Student: The target is a TF-B3 domain-containing protein from Salicaceae: MANLRKTLSETDVEVRFSVPSKWFKENLFSRFEGKNKLDLPVKDLSGEVQSFGFSVRTKGNHFKPVISRGWRKFVHAKGLKPGNKIIFVMENDPETGTEYKVEVIKEIRLFGRDIEGRV

The starting design is a 90-residue minibinder: QAIEKVREKFEAAAEEIEDFTIEDVLDVGEDLVKDGFSFEFEAEDEDDDTYLDIQPIINGLEEADPDSDTFSTYFKFKGKNYYLRIRRRQ

Computed backbone of the complex, before any changes:
Amino acid sequence: MANLRKTLSETDVEVRFSVPSKWFKENLFSRFEGKNKLDLPVKDLSGEVQSFGFSVRTKGNHFKPVISRGWRKFVHAKGLKPGNKIIFVMENDPETGTEYKVEVIKEIRLFGRDIEGRV
Amino acid sequence: QAIEKVREKFEAAAEEIEDFTIEDVLDVGEDLVKDGFSFEFEAEDEDDDTYLDIQPIINGLEEADPDSDTFSTYFKFKGKNYYLRIRRRQ
Repeated sequence: MANLRKTLSETDVEVRFSVPSKWFKENLFSRFEGKNKLDLPVKDLSGEVQSFGFSVRTKGNHFKPVISRGWRKFVHAKGLKPGNKIIFVMENDPETGTEYKVEVIKEIRLFGRDIEGRV
Repeated sequence: QAIEKVREKFEAAAEEIEDFTIEDVLDVGEDLVKDGFSFEFEAEDEDDDTYLDIQPIINGLEEADPDSDTFSTYFKFKGKNYYLRIRRRQ
């Protein structure tokens, strides 16, 4: 399964993005090759390449894949809030060298109405 | 007693962890968010495995008003800047 779609929680926005375990195991875990971290370049809708640090926890008895490095910067740059949606889509772009694109769906207030927009 | 709860969580983590890292601060942050706090931590060092002296946070929490709804602190460690703000949600 190449696409990930998730509604952001408070923890996702304020601390780290919790990656759904099934998507992680199917798409990224083999790339870790026994390590606990993987930096992945991801293209956003503006065309900018984000460097996301994916990791699994190495302390305690918890298996929890997350995006930590680069995530807080992305959250602030895009003004992400709980309830916004994030989509990771497999899309090769030879010019940027990326294999994934990230999209965000935000609620946008326009003329007193709430509508959804991708950014 | 909101800030007292924050202090207790950081102190408990500090007792369990000999070599504290940025990842450990984030772990405490996740627990606090689940307990109804907002959590903002900005670290100039982007590597979560980087060691961090937790004592400035502990000292700040010990000096804070235990009845306050908000705590913030700024400190330097090994030439890099760190900012932490925690507030009880309404």

Where do they meet?

Tutor: The target offers a basic patch of Arg16, Arg57 and Lys64, beside a helix bearing Glu10, Thr11, Glu14 and Val15. The binder's second helix lies across these, while an acidic binder loop reaches target Lys37, Ser68 and Arg69. All structures and outcomes here are computed, and none is measured.

Student: Each mutant is compared with the incumbent, the best binder so far. True or false: Asp27Ile with Glu46Ala would cost some binding.

Tutor: True, a large loss is predicted, so the start stays. Binder Asp27 forms salt bridges with target Arg16 and Arg57, and binder Glu46 rests against target Arg69. Both replacements are uncharged, and the mutant has no reliable placement.

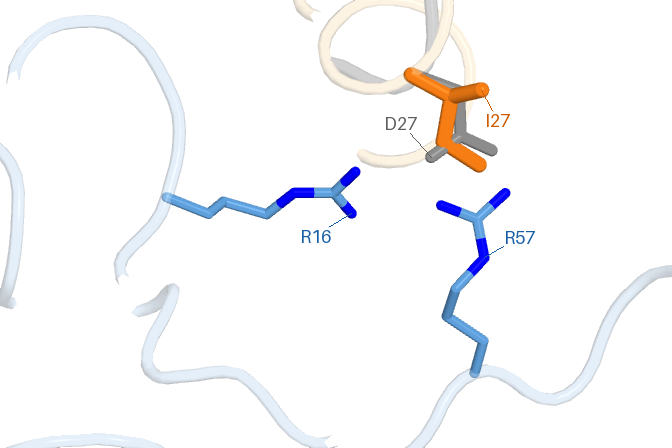
Asp27Ile overlaid on the earlier pose near target Arg16 and Arg57, with the old side chain gray, the new orange and the target blue. The close-ups each come from a single predicted structure, whose polar contacts are dashed; the text counts only contacts that most of the models share.

Student: Would Glu16Lys with Ala64Ser likely compromise the binder's hold?

Tutor: Unlikely; the predicted hold tightens, making this the incumbent. Neither binder position touches the target steadily before or after, so contacts don't explain the gain.

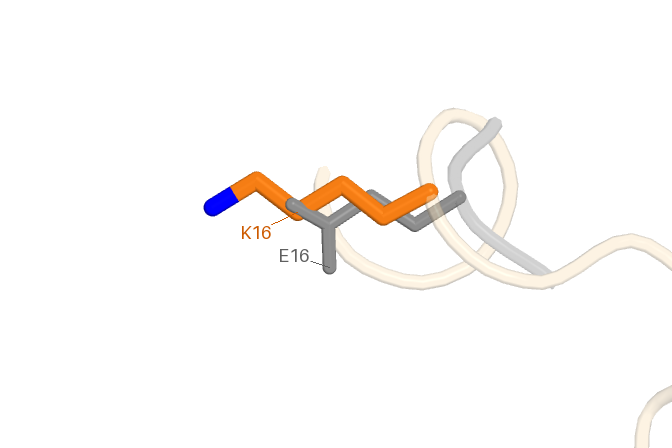
Glu16Lys, with no target residue close enough to draw.

Student: A basic question: what does Glu30Arg with Glu46Ile do to affinity?

Tutor: It sharply reduces predicted affinity. Binder Glu30 lies against target Thr11 and Val15 and pairs with Arg16 and Lys64. Arginine there probably meets repulsion, though isoleucine also alters the contact with target Arg69. No dependable complex emerges.

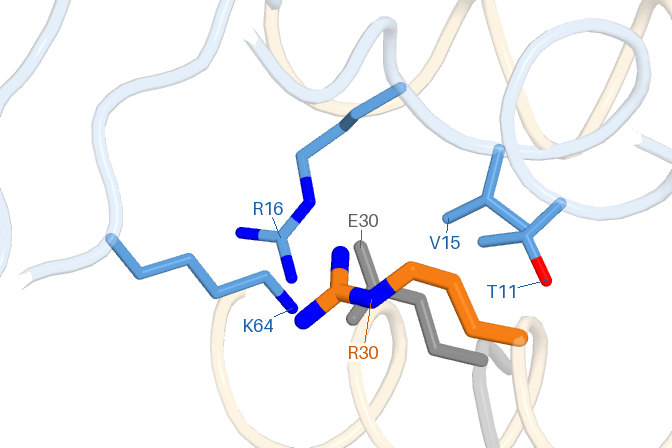
Glu30Arg overlaid on the earlier pose near target Thr11, Val15, Arg16 and Lys64.

Student: Is Glu30Asn with Arg89Tyr a neutral change for binding?

Tutor: No, it's predicted to be very detrimental, with the docking uncertain. Binder Arg89 pairs with target Glu10 and Glu14, and neutral side chains can replace neither its salt bridges nor those of binder Glu30.

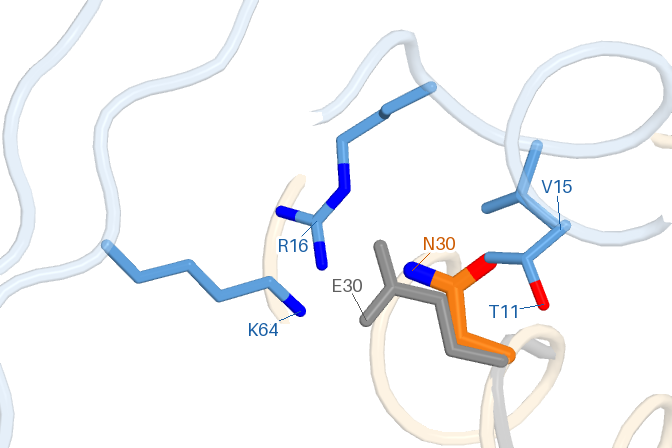
Glu30Asn overlaid on the earlier pose near target Thr11, Val15, Arg16 and Lys64.

Student: Is Asp27Pro with Glu30Asp an upgrade or a downgrade?

Tutor: A steep predicted downgrade, without a convincing pose. Proline removes an acid facing target Arg16 and Arg57 and may distort the helix. Aspartate keeps its charge but may fall short of target Lys64.

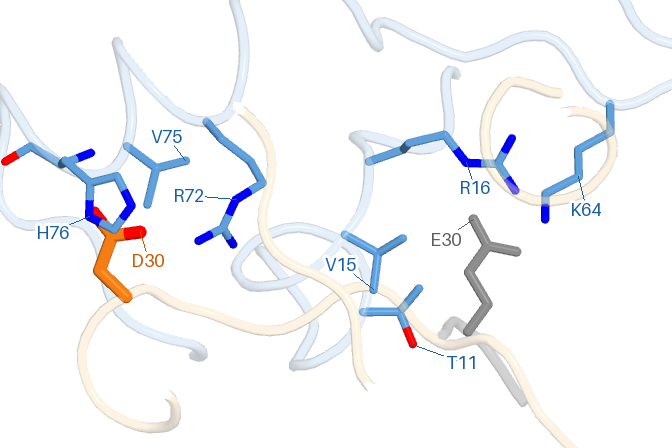
Glu30Asp overlaid on the earlier pose, with target residues including Val15, Arg16 and Lys64.

Student: Could Glu30Ser with Asp47Glu weaken the interaction?

Tutor: Yes, the prediction is far weaker, and the arrangement unresolved. Serine lacks the charge and reach to pair with target Arg16 and Lys64. Lengthening binder Asp47 could also upset its salt bridge with target Lys37.

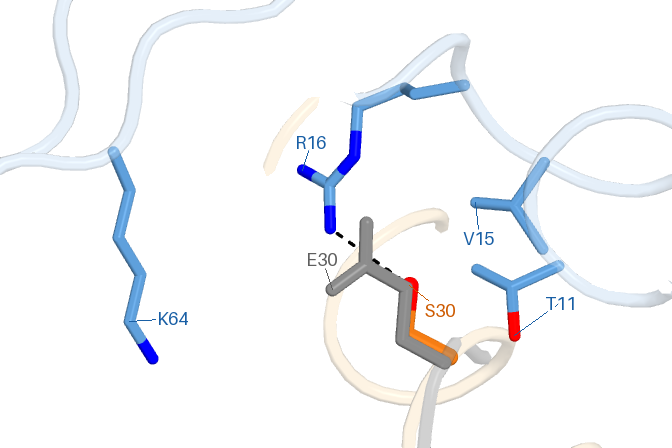
Glu30Ser near target Thr11, Val15, Arg16 and Lys64.

Student: True or false: Glu23Lys with Leu26Phe would sacrifice some binding.

Tutor: True, much of the predicted binding goes, along with any clear pose. In the incumbent, Glu23 pairs with target Arg57, which would probably repel lysine. Binder Leu26 nestles against target Val15 and Arg16, where a ring may fit poorly.

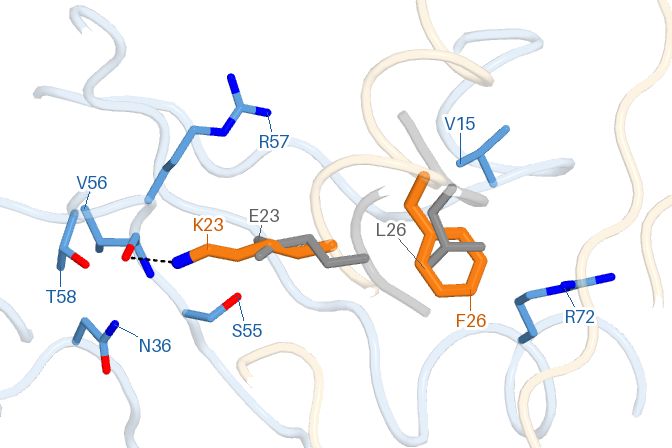
Glu23Lys and Leu26Phe, with target residues including Val15 and Arg57.

Student: Would Phe39Arg with Asp49Tyr likely loosen the hold?

Tutor: Yes, severely in the model, which cannot place the binder with confidence. Tyrosine gives up binder Asp49's salt bridge with target Lys37. Binder Phe39 hydrogen-bonds to target Glu14 through the backbone, which arginine could in principle also do, so its role is less clear.

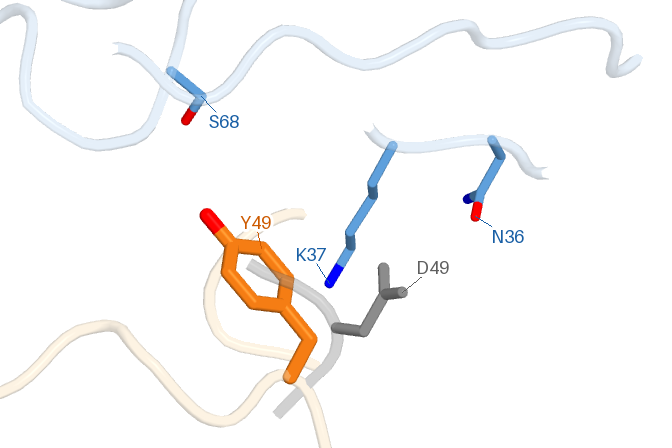
Asp49Tyr overlaid on the earlier pose near target Asn36, Lys37 and Ser68.

Student: What does Val33Tyr with Ser38Asp do to affinity?

Tutor: It lowers predicted affinity greatly, leaving the pose in doubt. Binder Val33 fits against target Glu10 and Thr11, where tyrosine may be too bulky. Binder Ser38 only grazes target Glu14, but aspartate would bring like charges together.

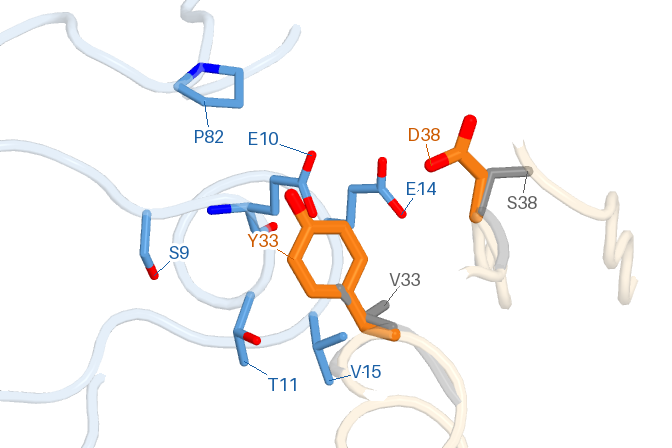
Val33Tyr and Ser38Asp overlaid on the earlier pose, with target residues including Glu10, Thr11 and Glu14.

Student: Is Glu30Lys with Arg89His neutral?

Tutor: No, it's computed to be highly harmful, with no settled binding mode. Lysine points a positive charge at target Arg16 and Lys64. Histidine, short and mostly uncharged, is probably a poor partner for target Glu10 and Glu14.

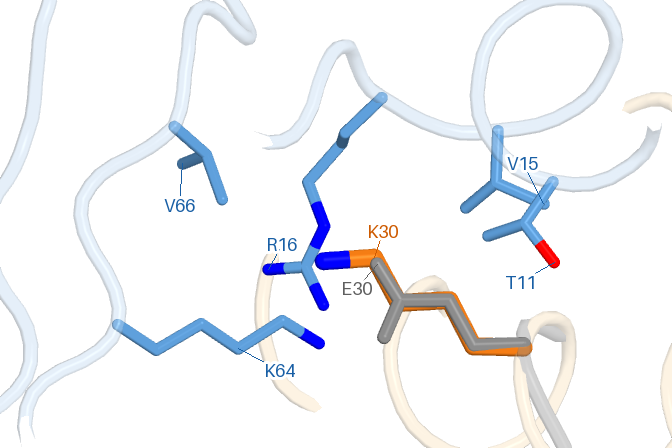
Glu30Lys overlaid on the earlier pose, with target residues including Arg16 and Lys64.

Student: For binding, is Val28Ile with Asp48Pro a step up or down?

Tutor: A predicted step up, and the new incumbent. Binder residue 48 trades a hydrogen bond to target Ser68 for proline's contact with target Lys37, while residue 28 makes no lasting contact either way. Elsewhere, binder Phe39 now meets target Val15, binder Glu46 hydrogen-bonds to target Gly70's backbone, and binder Asp49 to target Asn36. Proline may steady the loop, though neither mutation is tested alone.

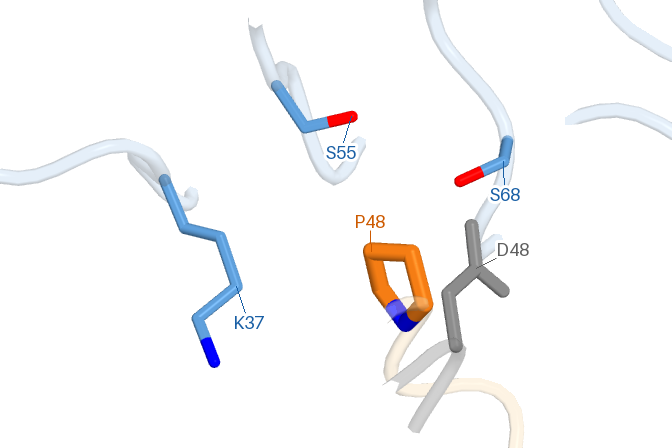
Asp48Pro near target Lys37, Ser55 and Ser68.

Student: Could Glu30Asp with Arg89Lys weaken the interaction?

Tutor: Yes, it likely weakens it greatly, and no trustworthy pose remains. Both charges survive, so geometry may matter. Aspartate has less reach toward target Arg16 and Lys64, and lysine lacks arginine's broad hydrogen-bonding group for target Glu14.

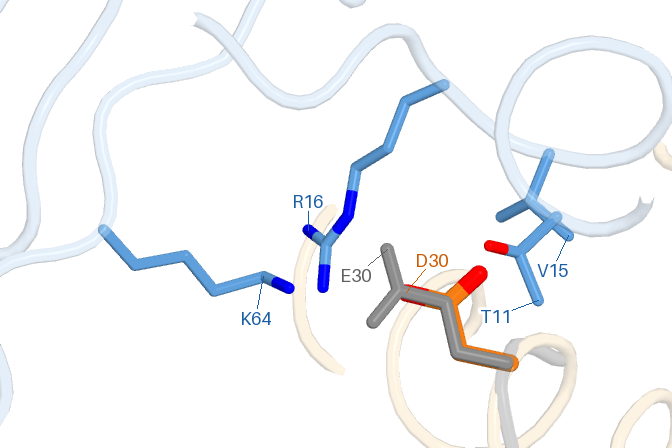
Glu30Asp overlaid on the earlier pose near target Thr11, Val15, Arg16 and Lys64.

Student: True or false: Glu23Phe with Asp27Glu would cost some binding.

Tutor: True, the predicted loss is large. Phenylalanine exchanges a salt bridge with target Arg57 for contact with target Ser55, Val56, Arg57 and Val66. Binder Glu27 keeps target Arg57 but loses Arg16. Although binder Asp24 picks up target Arg57, binder Leu26 leaves target Arg16 and binder Glu30 leaves target Val15. The new contacts apparently don't compensate.

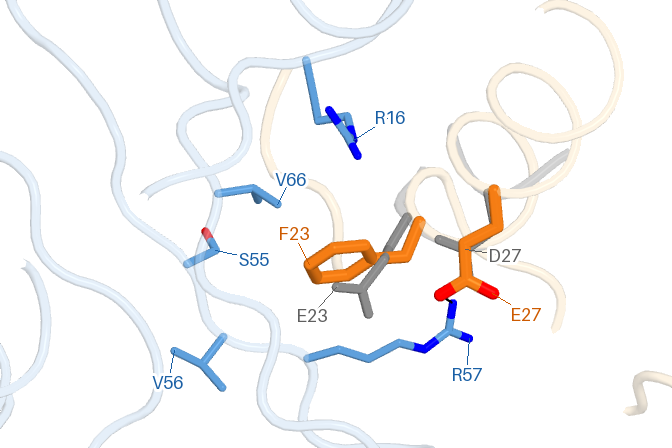
Glu23Phe and Asp27Glu near target Arg16, Ser55, Val56, Arg57 and Val66.

Student: Would Lys34Leu, Glu40Thr and Glu46Arg together compromise the hold?

Tutor: Yes, the modelled hold is far poorer and the placement doubtful. Binder Lys34 has no consistent contact here, and binder Glu40 only brushes target Arg72. I suspect Glu46Arg most, since it puts a positive charge beside target Arg69 and may break the hydrogen bond to target Gly70.

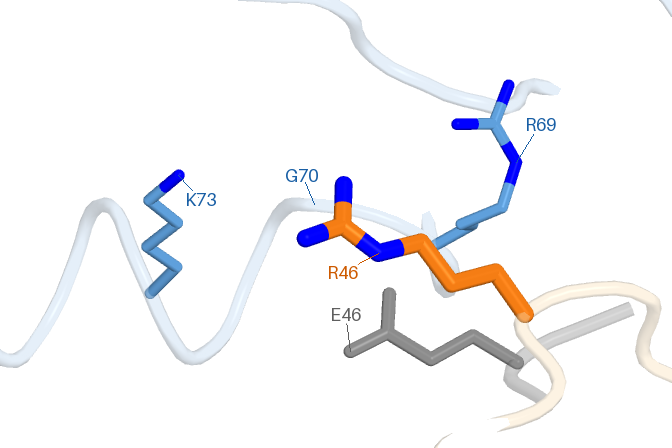
Glu46Arg overlaid on the earlier pose near target Arg69, Gly70 and Lys73.

Student: What do Asp27Glu, Glu30Arg and Val33Leu do to affinity?

Tutor: They cut predicted affinity heavily, and the binder finds no definite position. The charge reversal facing target Arg16 and Lys64 is a plausible cause, but the longer side chains toward target Arg57 and Glu10 may contribute.

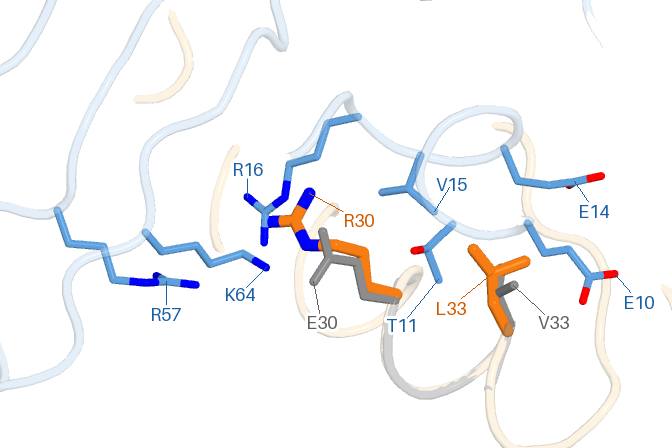
Glu30Arg and Val33Leu overlaid on the earlier pose, with target residues including Glu10, Arg16 and Lys64.

Student: Is the combination of Ile3Leu, Glu23Asp and Glu40Asn neutral?

Tutor: No, it's predicted to be beneficial and becomes the incumbent. Binder Asp23 pairs with both target Arg16 and Arg57, where glutamate engaged only Arg57. Binder Asn40 turns a glancing contact with target Arg72 into a hydrogen bond. Binder residue 3 still has no steady contact. Either new bond could help, but the credit can't be divided.

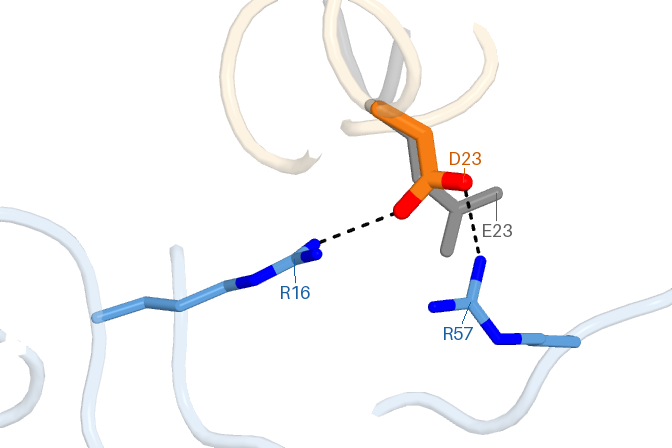
Glu23Asp near target Arg16 and Arg57.

Student: Is Glu46Gln with Arg89His an upgrade or a downgrade?

Tutor: A major predicted downgrade, with no credible docking. Glutamine keeps binder Glu46's size but drops its charge near target Arg69 and Gly70, while histidine probably forfeits the salt bridge to target Glu14.

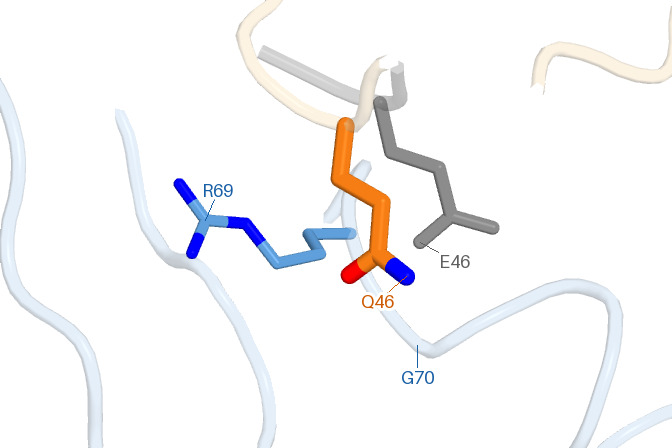
Glu46Gln overlaid on the earlier pose near target Arg69 and Gly70.

Student: Could Asp23Lys with Asp47Glu weaken the interaction?

Tutor: Yes, it should weaken it considerably, and the pose becomes unreliable. Lysine would turn attraction to target Arg16 and Arg57 into repulsion. Glutamate may also fit target Lys37 less well than aspartate does.

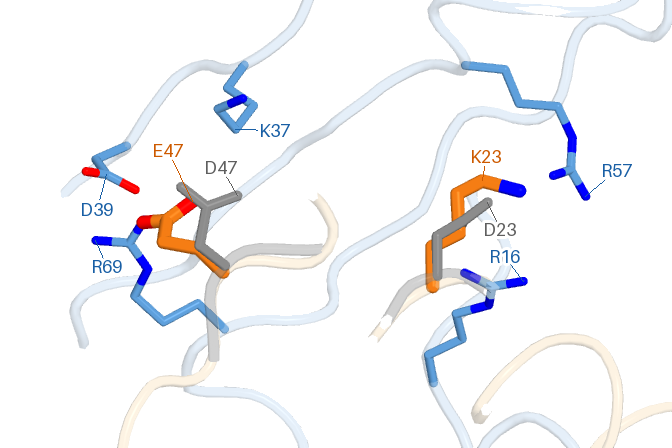
Asp23Lys and Asp47Glu overlaid on the earlier pose, with target residues including Arg16, Lys37 and Arg57.

Student: True or false: Asp27Leu, Val33Thr and Phe37Val would cost some binding.

Tutor: True, predicted binding falls a long way, with no firm pose. Leucine cannot form salt bridges with target Arg16 and Arg57. Threonine adds polarity where binder Val33 meets target Glu10, Thr11 and Glu14, and valine shrinks binder Phe37, which only skims target Glu14.

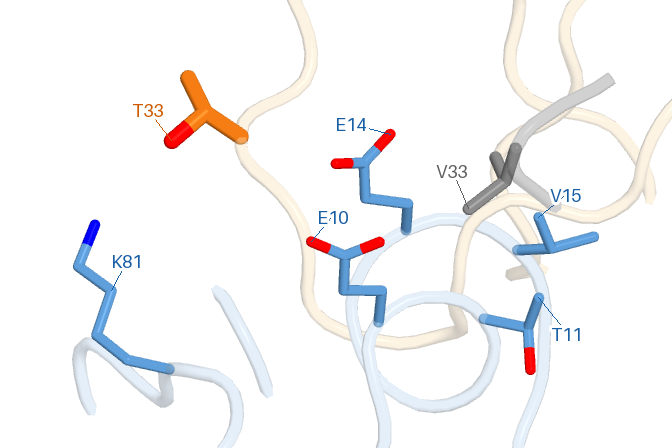
Val33Thr overlaid on the earlier pose, with target residues including Glu10, Thr11 and Glu14.

Student: Which design is best overall?

Tutor: The one carrying Ile3Leu, Glu16Lys, Glu23Asp, Val28Ile, Glu40Asn, Asp48Pro and Ala64Ser. It is predicted to bind far better than the start, with a confidently modelled interface. Its sequence is: QALEKVREKFEAAAEKIEDFTIDDVLDIGEDLVKDGFSFNFEAEDEDPDTYLDIQPIINGLEESDPDSDTFSTYFKFKGKNYYLRIRRRQ

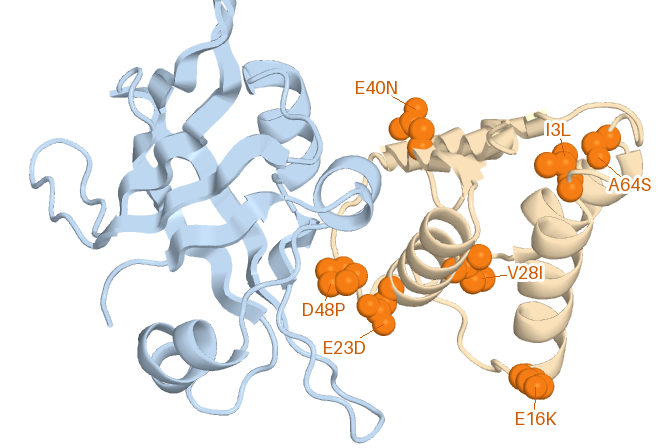
The final complex, with the target pale blue, the binder pale orange and side chains that differ from the start as orange spheres.

Student: So what does this target want from a binder?

Tutor: The predictions favor an acidic helix face, with Asp23 and Asp27 against target Arg16 and Arg57, and the longer Glu30 reaching target Arg16 and Lys64. Beside them, binder Leu26, Val33 and Phe39 supply nonpolar contact with the target helix, and binder Arg89 pairs with target Glu14.

They also favor Asn40 for hydrogen bonding to target Arg72, and a binder loop with Glu46 at target Arg69 and Gly70, and Asp47, Pro48 and Asp49 around target Lys37.

They disfavor positive or uncharged replacements at binder positions 23, 27, 30 and 46, and extra bulk at 26 and 33. Even swaps that preserve charge at 27, 30, 47 and 89 appear only in much poorer mutants. Since every mutant combines changes, each preference for a single position remains an inference.